# Designing a nanobody against a Clostridioides difficile oxidoreductase

The target is an SDR family NAD(P)-dependent oxidoreductase from Clostridioides difficile.

Target sequence: MRKVALVVGGGRSLGEYLSKHLAKVGYNVAIADLNEDNAKKVAEEIKTEFGCKSVGYGCNAIDERQVISTVKAIENDFDRIDLLVYNAGVAVSNKLTDFGY

Starting nanobody, numbered sequentially: EVQLVESGGGLVQAGESLRLSCAASGSLSNIRSQGWYRQPPGKQREGVAAINSDGEKFYAESVKGRFAISKANAKNTVYLQMNSLRPEDTAVYYCKVLAGLDSYWGQGTQVTVSS

A model of the two together, with the target as the first chain:
């Protein structure tokens, strides 16, 4: 089974870029974002661009109960989570901006 | 050197069908995904459909139920069957192959749907 990455804040800006790069390197990608429509749009783009499973979820990343509920929904949908990327700010995301294009 | 060549585009009336083909010349290893993009007039290029090495198929919501992607591995060819065409489907259609970490693109074929 393909590895699964969860990207929190993955529906916009750097999070969107990271989500797509993880799909490019072989992950199925769960995308959580405060804006559910953005998460769903990025997931749809990933599916057609990389031919892999991707699902978007609405989630307020500072609300621990929503994060736990979202992780449970993702485990139900994907059966596993192998990598968690928490894109809450610039400092966290800098480690991932070295992906080549 | 690998080249992707699209064919099957043309001018059709709304409601009609077209079938696009994309043939790869040369040798590609580690093919992960083969698919189609389109660029409508004055708009950015958008994904349409993809098929992966496991045979799973993915579609943009706007074409789901009308378009069907398939492949013929023996011919190294991917197809897009486009049914119930609408004027909004008018675009240059591009073939794309993801092999390893590299993306390969065709030159594009024009599809024009008149009312």
């Amino acid at each position: 089974m393909r590895k699964v990455a969860l990207v929190v804040g993955g529906g916009r800006s750097l999070g969107e870029y990271l989500s797509k790069h993880l799909a490019k390197v072989g992950y199925n990608v769960a995308i959580a974002d405060l804006n559910e429509d953005n998460a769903k749009k990025v997931a749809e783009e990933i599916k057609t661009e990389f031919g892999c499973k991707s699902v978007g979820y609405g989630c307020n990343a500072i609300d621990e109960r929503q994060v736990i509920s979202t992780v449970k929904a993702i485990e139900n949908d994907f059966d596993r989570i192998d990598l968690l990327v928490y894109n809450a700010g610039v400092a966290v995301s800098n480690k991932l901006t070295d992906f080549g294009y | 050197e690998v080249q992707l060549v699209e064919s099957g585009g043309g001018l059709v009336q709304a409601g009609e069908s077209l079938r696009l083909s994309c043939a790869a010349s040369g040798s590609l290893s580690n093919i992960r995904s083969q698919g189609w993009y389109r660029q409508p007039p004055g708009k950015q290029r958008e994904g349409v459909a993809a098929i992966n090495s496991d045979g799973e198929k993915f579609y943009a919501e706007s074409v789901k139920g009308r378009f069907a992607i398939s492949k013929a591995n023996a011919k190294n060819t991917v197809y897009l069957q486009m049914n119930s065409l609408r004027p909004e489907d008018t675009a240059v259609y591009y073939c794309k192959v993801l092999a390893g970490l590299d993306s390969y693109w065709g030159q594009g074929t024009q599809v024009t749907v008149s009312s």

All structures are modeled, and every statement about binding is a prediction drawn from them, not a measurement.

## CDR1 and CDR3 near the target's K24

What do R32D and L101I do? The binder's R32 hydrogen-bonds to the backbone of target A23 and K24, near the like-charged R2, while L101 rests against K24 and V25. The pair is expected to reduce affinity. Neither new residue holds a contact, and binder L98 leaves target F50. Aspartate could complement R2 but may be too short to reach.

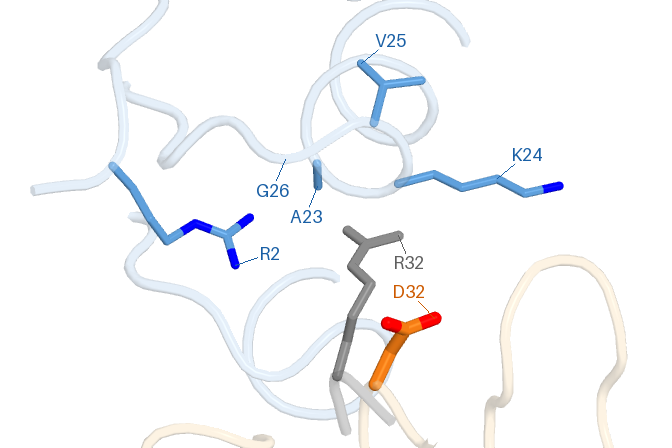
R32D near target R2, A23 and K24, with the old side chain gray, the new one orange and target residues blue. Only one of the repeated predictions is pictured each time, with dashes for its possible hydrogen bonds; the text counts only contacts that most of the models share.

## CDR2 along the target's K47 to K53

How about A50E with L101Q, when A50 sits against target T48 and L101 against K24 and V25? Affinity is expected to fall sharply. The variant cannot be placed reliably, perhaps because both edits put polar groups where nonpolar ones fit.

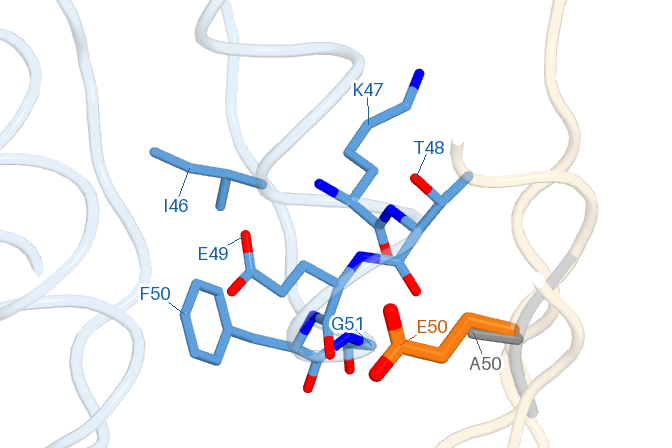
A50E overlaid on the earlier pose, near target K47, T48 and E49.

Can CDR2 take K57A, F58Y and Y59P together? K57 has no lasting contact, F58 lies across target K47, G51 and C52, and Y59 grazes E44 and T48. These edits are expected to enhance affinity, and the variant becomes the best design so far. Y58 extends the ring's contacts to K53, while A57 and P59 engage the target much as their predecessors did. Binder R32 loses its bond to A23, and L98 its contact with F50. The wider footprint may help, though no edit is isolated.

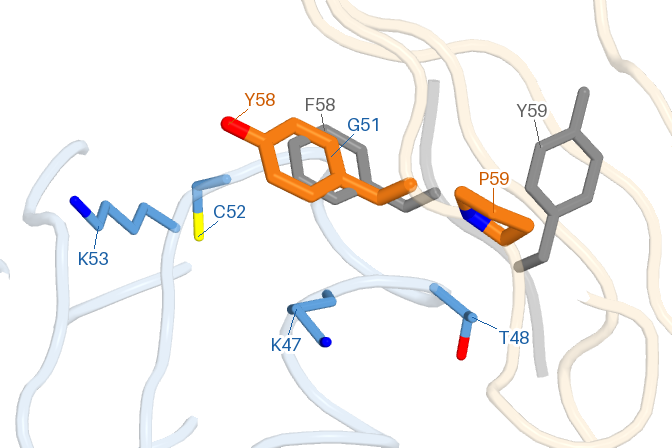
F58Y and Y59P beside target K47, T48, G51, C52 and K53.

What follows from N52Y and P59T? N52 hydrogen-bonds to the backbone of target G51, and P59 skims E44 and T48. A large reduction in affinity is expected, with no dependable binding position. A bulky ring may be unable to replace asparagine's compact amide against this loop.

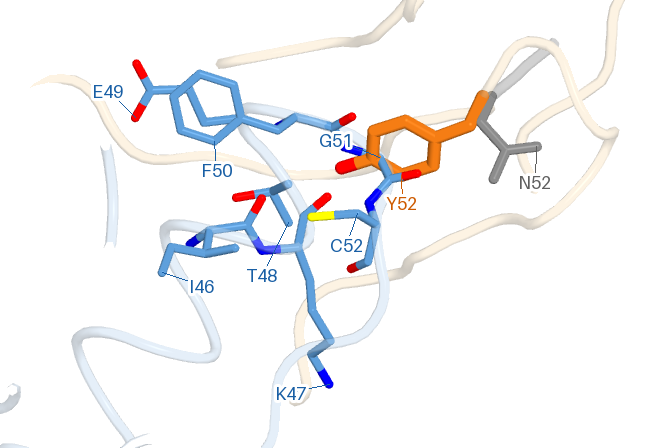
N52Y overlaid on the earlier pose, near target F50, G51 and C52.

## CDR1 beside the target's R2 and K24

Where do R32Q and Q34M lead? R32 bonds to the backbone of target K24 and remains near R2, while Q34 has no regular partner. The change is expected to enhance affinity, so both edits carry forward. Q32 only brushes K24 and M34 makes no lasting contact, but binder L101 gains a backbone hydrogen bond to K24. Removing a positive charge near R2 plausibly helps, although methionine could also contribute.

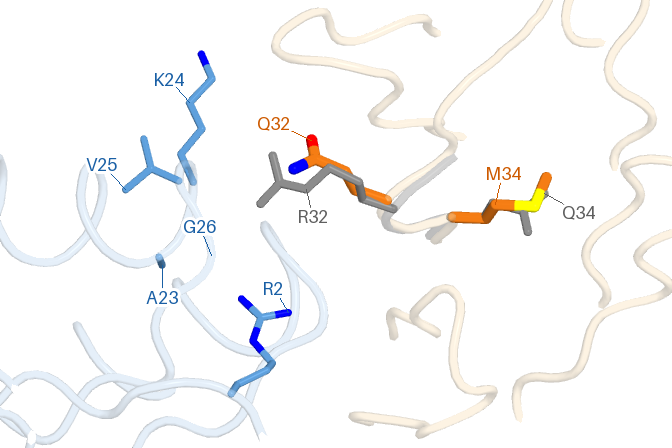
R32Q and Q34M, with target R2, A23 and K24.

## Binder positions 50, 58 and 101

What happens with A50G and Y58M? A50 touches target T48, and Y58 covers K47, G51, C52 and K53, now also bonding to the K53 backbone. This variant is expected to reduce affinity greatly, and its placement is uncertain. Glycine removes a methyl contact, and methionine offers neither a flat ring nor a hydroxyl, so either could be responsible.

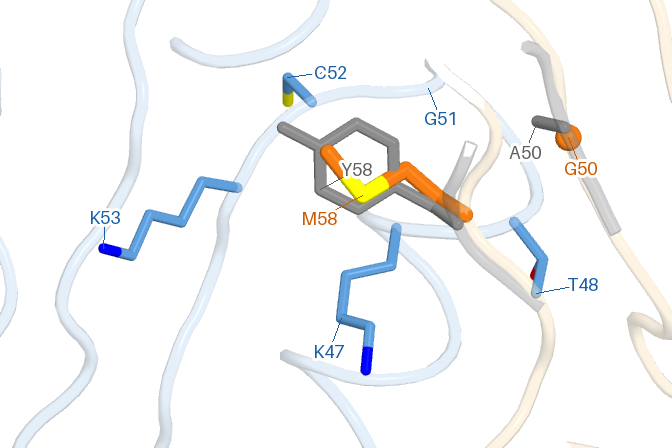
Y58M and A50G near target K47, T48, G51, C52 and K53.

Do Y58D and L101F suit the target? Y58 spans its K47 to K53 patch, while L101 leans on K24 and bonds to it through the backbone. Expected affinity drops steeply, and no credible complex emerges. Aspartate might seem a match for the nearby lysines, but it probably cannot replace the ring's broad surface.

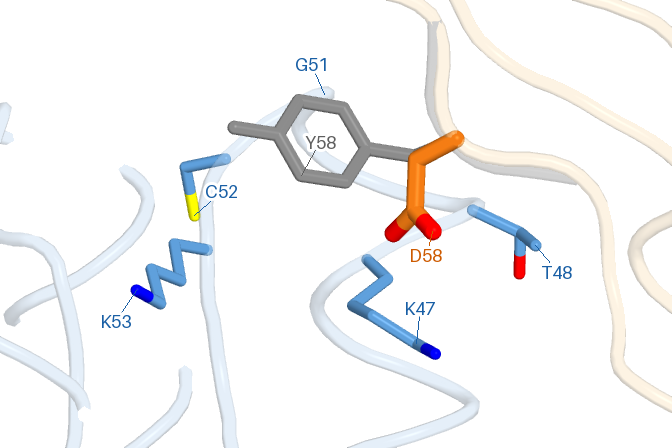
Y58D overlaid on the earlier pose, beside target K47, G51, C52 and K53.

What if A50G and L101V shrink the residues facing target T48 and K24? The expected result is much lower affinity. G50 only grazes K47 and T48, and V101 touches K24 without the backbone bond. Binder Y58 and K96 lose their bonds to the K53 and E49 backbones. K96 gains a salt bridge with E49 and N52 settles against G51, but these apparently cannot offset a looser fit.

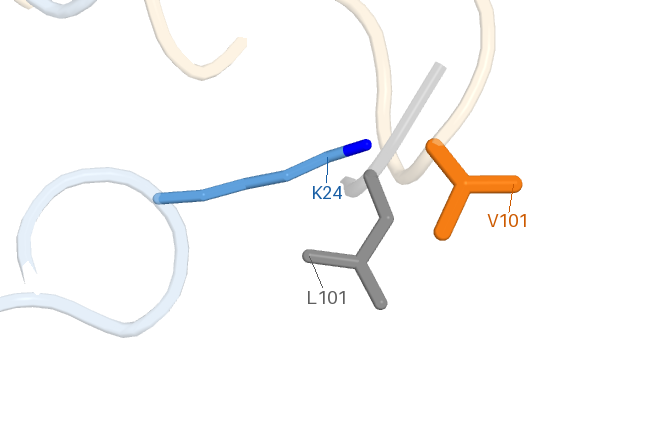
L101V next to target K24.

## CDR3 around L101

Do G100S and D102I matter, given that neither original residue keeps contact with the target? Together they are expected to enhance affinity, and both join the best design so far. S100 and I102 also stay clear of the target, so contacts do not explain the gain. Replacing a flexible glycine might steady the loop.

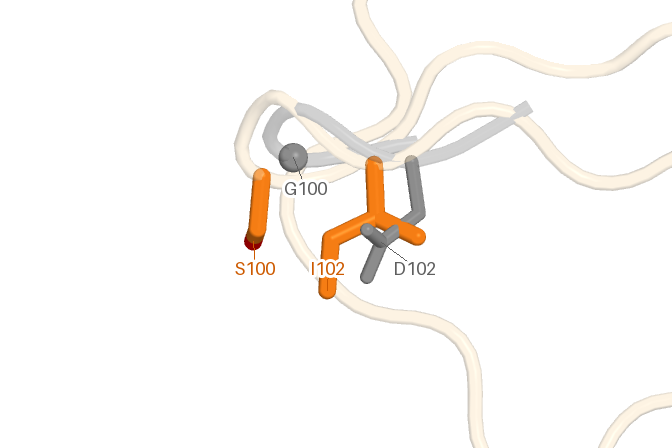
G100S and D102I, with no target residue close enough to draw.

## CDR1 and the CDR2 ring

How do Q32D, S33L and Y58L fare? Q32 now bonds to the backbone of target K24, S33 skims E49, F50 and G51, and Y58 covers the K47 to K53 patch. The trio is expected to reduce affinity substantially, and the model finds no reliable arrangement. Both D32 and L58 lack the hydrogen-bond donors of the side chains they replace, which may contribute.

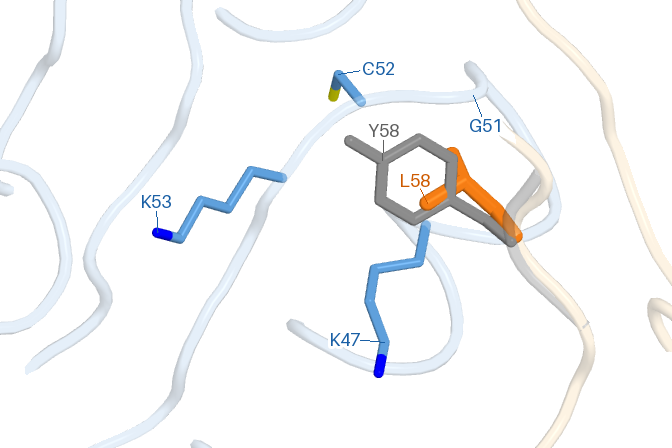
Y58L overlaid on the earlier pose, near target K47, G51, C52 and K53.

## CDR3 and CDR2 around the target's E49 and F50

What comes of K96Y and L98W? K96 bonds to the backbone of target E49, and L98 is back against F50. Affinity is expected to be far lower. Y96 bonds to the T48 and E49 backbones and presses against E49, while W98 touches K24 and F50. However, binder Q32 and L101 both lose hold of K24, suggesting that the larger rings displace useful neighbors.

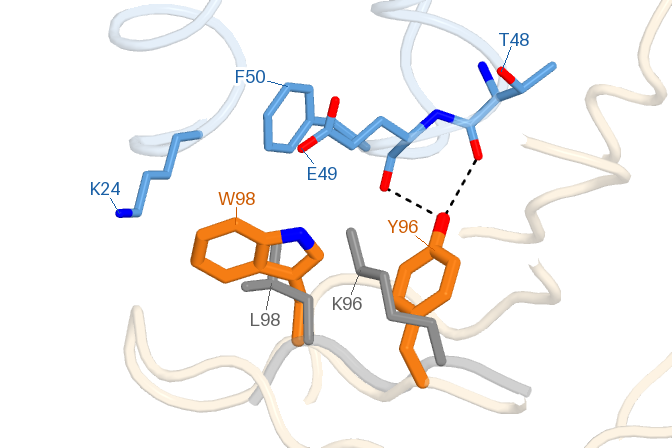
L98W and K96Y among target K24, T48, E49 and F50.

And N52Y with L98F, replacing the residues that bond to target G51 and touch F50? This pairing is expected to reduce affinity severely, leaving no trustworthy model of the complex. N52Y is shared with an earlier steep loss, which casts suspicion on it without clearing F98.

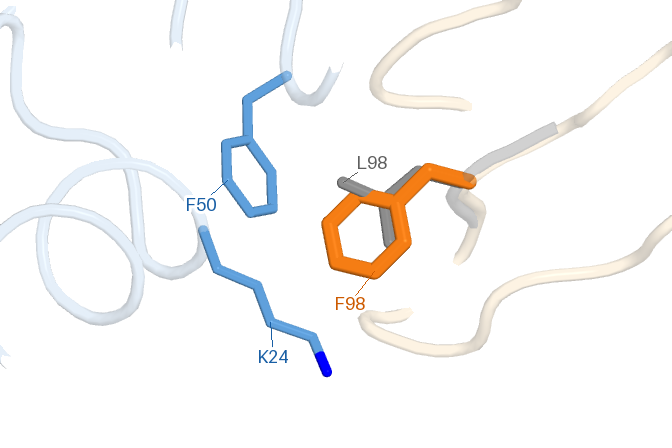
L98F overlaid on the earlier pose, near target K24 and F50.

What about Y58F and L98E, when Y58 bonds to the backbone of target K53 and L98 meets F50? A major drop in affinity is expected. F58 still covers K47, G51, C52 and K53 but lacks the hydrogen bond. E98 leaves F50 and merely brushes K24, and binder Q32 loses its K24 bond. A carboxylate is probably a poor partner for F50's ring, and the missing hydroxyl may add to the cost.

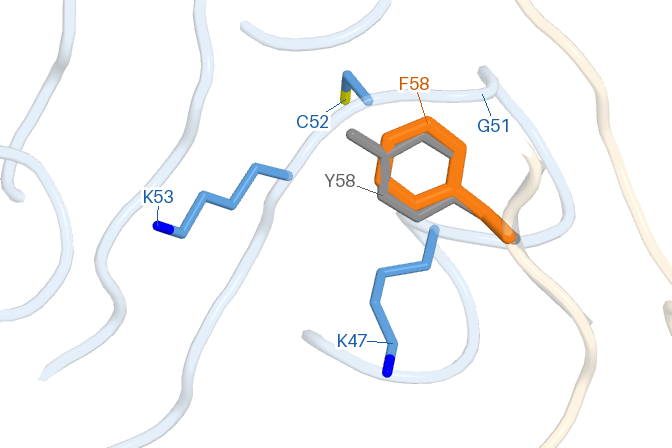
Y58F against target K47, G51, C52 and K53.

Can Y58L and K96N stand in for residues that bond to the backbones of target K53 and E49? They are expected to reduce affinity by a wide margin, and the binder has no convincing placement. Leucine has no hydroxyl, and asparagine may be too short to span lysine's distance.

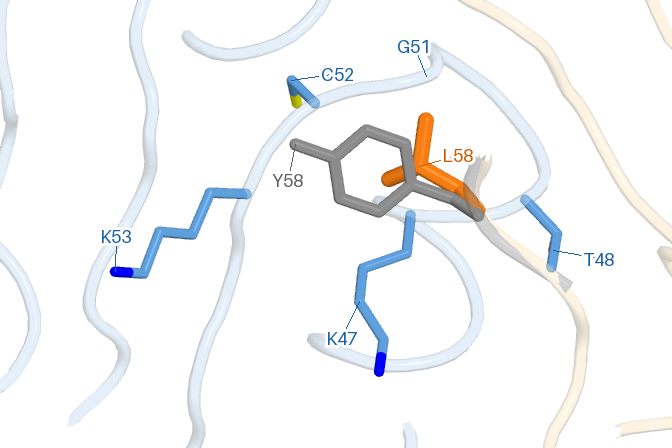
Y58L overlaid on the earlier pose, beside target K47, T48, G51, C52 and K53.

How does CDR3 respond to L98Q and L101F at the leucines facing target F50 and K24? Expected affinity is greatly reduced. Q98 only skims K24 and F50. F101 touches K24 and V25, but its backbone bond to K24 is gone, as is that of binder Q32. The extra ring surface seems insufficient to cover these losses.

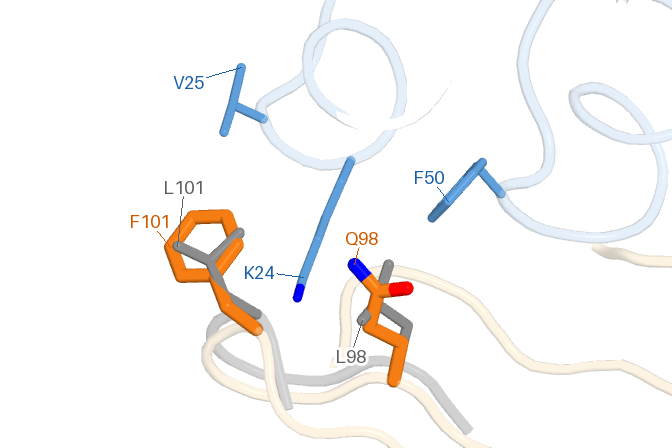
L101F and L98Q near target K24, V25 and F50.

## CDR2 and CDR3 across the interface

What is the effect of Y58L and L101K, at the residues holding the target's K47 to K53 patch and K24? Affinity is expected to decline steeply. L58 retains K47, G51 and C52 but loses K53, and K101 hardly meets K24, possibly because like charges repel. The binder adds hydrogen bonds from Y37 to E49 and from P59 to K47, plus closer contact between N52 and G51, apparently without compensating.

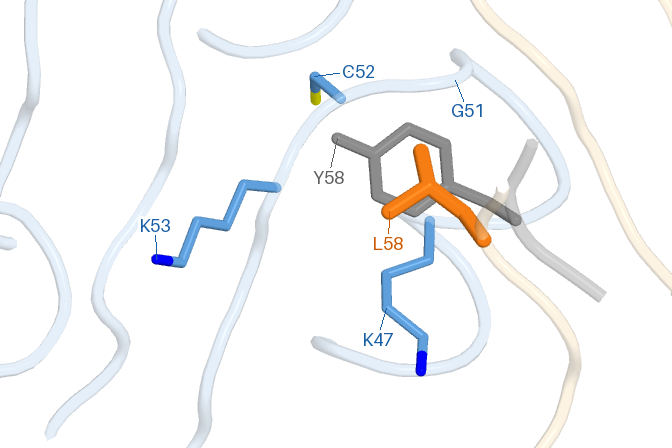
Y58L beside target K47, G51, C52 and K53.

Where do K96P and L98F leave the design? K96 bonds to the backbone of target E49, and L98 touches F50. The two are expected to reduce affinity heavily, with no well-defined complex. Proline cannot donate a hydrogen bond and may distort the base of CDR3.

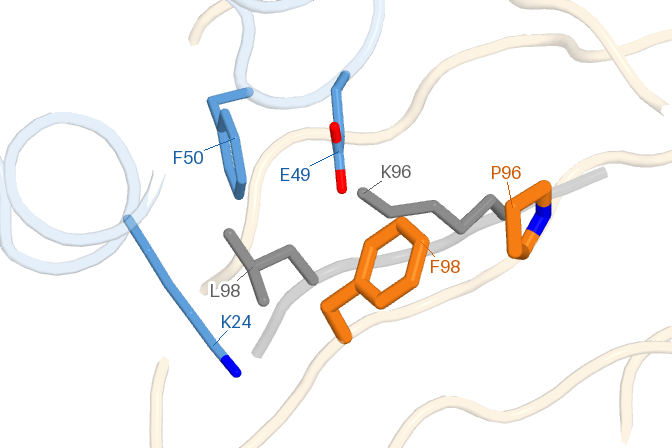
L98F and K96P overlaid on the earlier pose, near target K24, E49 and F50.

What happens when A50H, N52T and Y58L alter the contacts with target T48, G51 and the K47 to K53 patch? Much weaker affinity is expected, and the binder's position is unresolved. Histidine may crowd T48, while the other edits remove side chains that supplied hydrogen bonds.

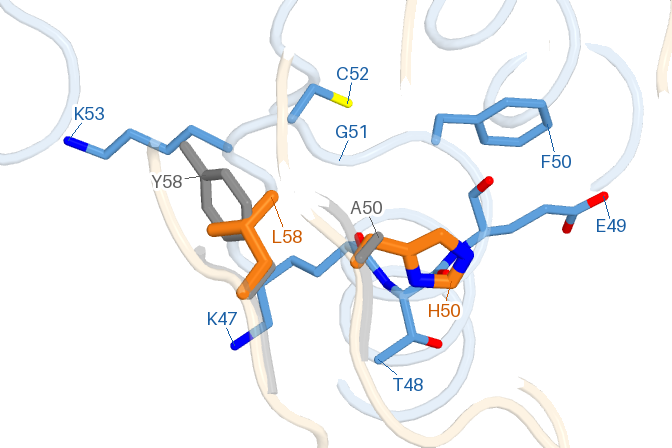
Y58L and A50H overlaid on the earlier pose, along target K47 to K53.

How do Y58L, K96R and L98V perform at the positions facing target K53, E49 and F50? They are expected to reduce affinity drastically, again without a reliable placement. Arginine preserves the charge and valine the nonpolar character, but shape may matter too. Y58L, present in several large losses, could also account for the result.

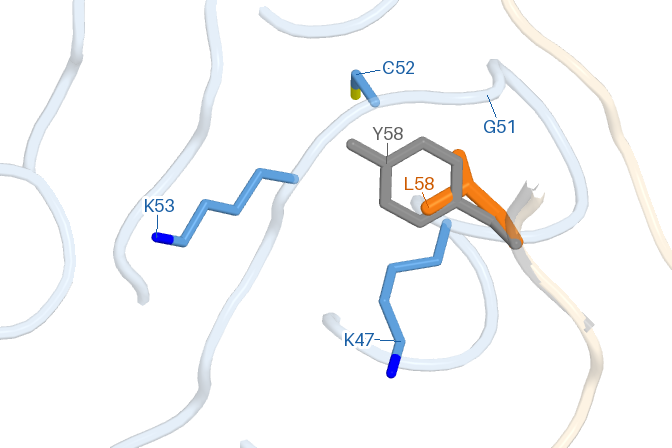
Y58L overlaid on the earlier pose, against target K47, G51, C52 and K53.

## The whole interface

The best design overall carries R32Q, Q34M, K57A, F58Y, Y59P, G100S and D102I. Its expected affinity is far above that of the starting nanobody, and its modeled interface is moderately confident.

Final sequence: EVQLVESGGGLVQAGESLRLSCAASGSLSNIQSMGWYRQPPGKQREGVAAINSDGEAYPAESVKGRFAISKANAKNTVYLQMNSLRPEDTAVYYCKVLASLISYWGQGTQVTVSS

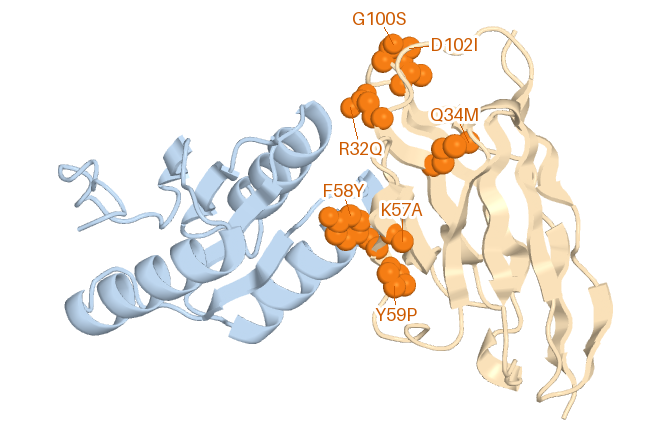
The final complex, with the target pale blue, the binder pale orange and side chains that differ from the start as orange spheres.

Every variant combines edits, so preferences at single positions remain inferences. Along the target's K47 to K53 stretch, the predictions favor tyrosine at binder position 58, with a ring to cover the loop and a hydroxyl that can bond to the K53 backbone. They also favor a small alanine at 50 against T48 and asparagine at 52 for the G51 backbone. Lysine at 96 reaches the E49 backbone, while framework Y37 rests against that same residue.

Around the target's K24 and F50, the predictions favor neutral glutamine at binder position 32 and leucines at 98 and 101. Serine at 100 and isoleucine at 102 are favored as a pair, despite making no lasting contact.

The predictions argue against losing the ring at 58, placing aspartate at 32, adding bulk at 50 or 52, trimming 50 to glycine, replacing K96, or swapping either CDR3 leucine for a polar, aromatic or beta-branched residue. Above all, they favor preserving the backbone hydrogen bonds to the target's K24, E49, G51 and K53, since variants that trade these for new contacts are expected to bind more weakly.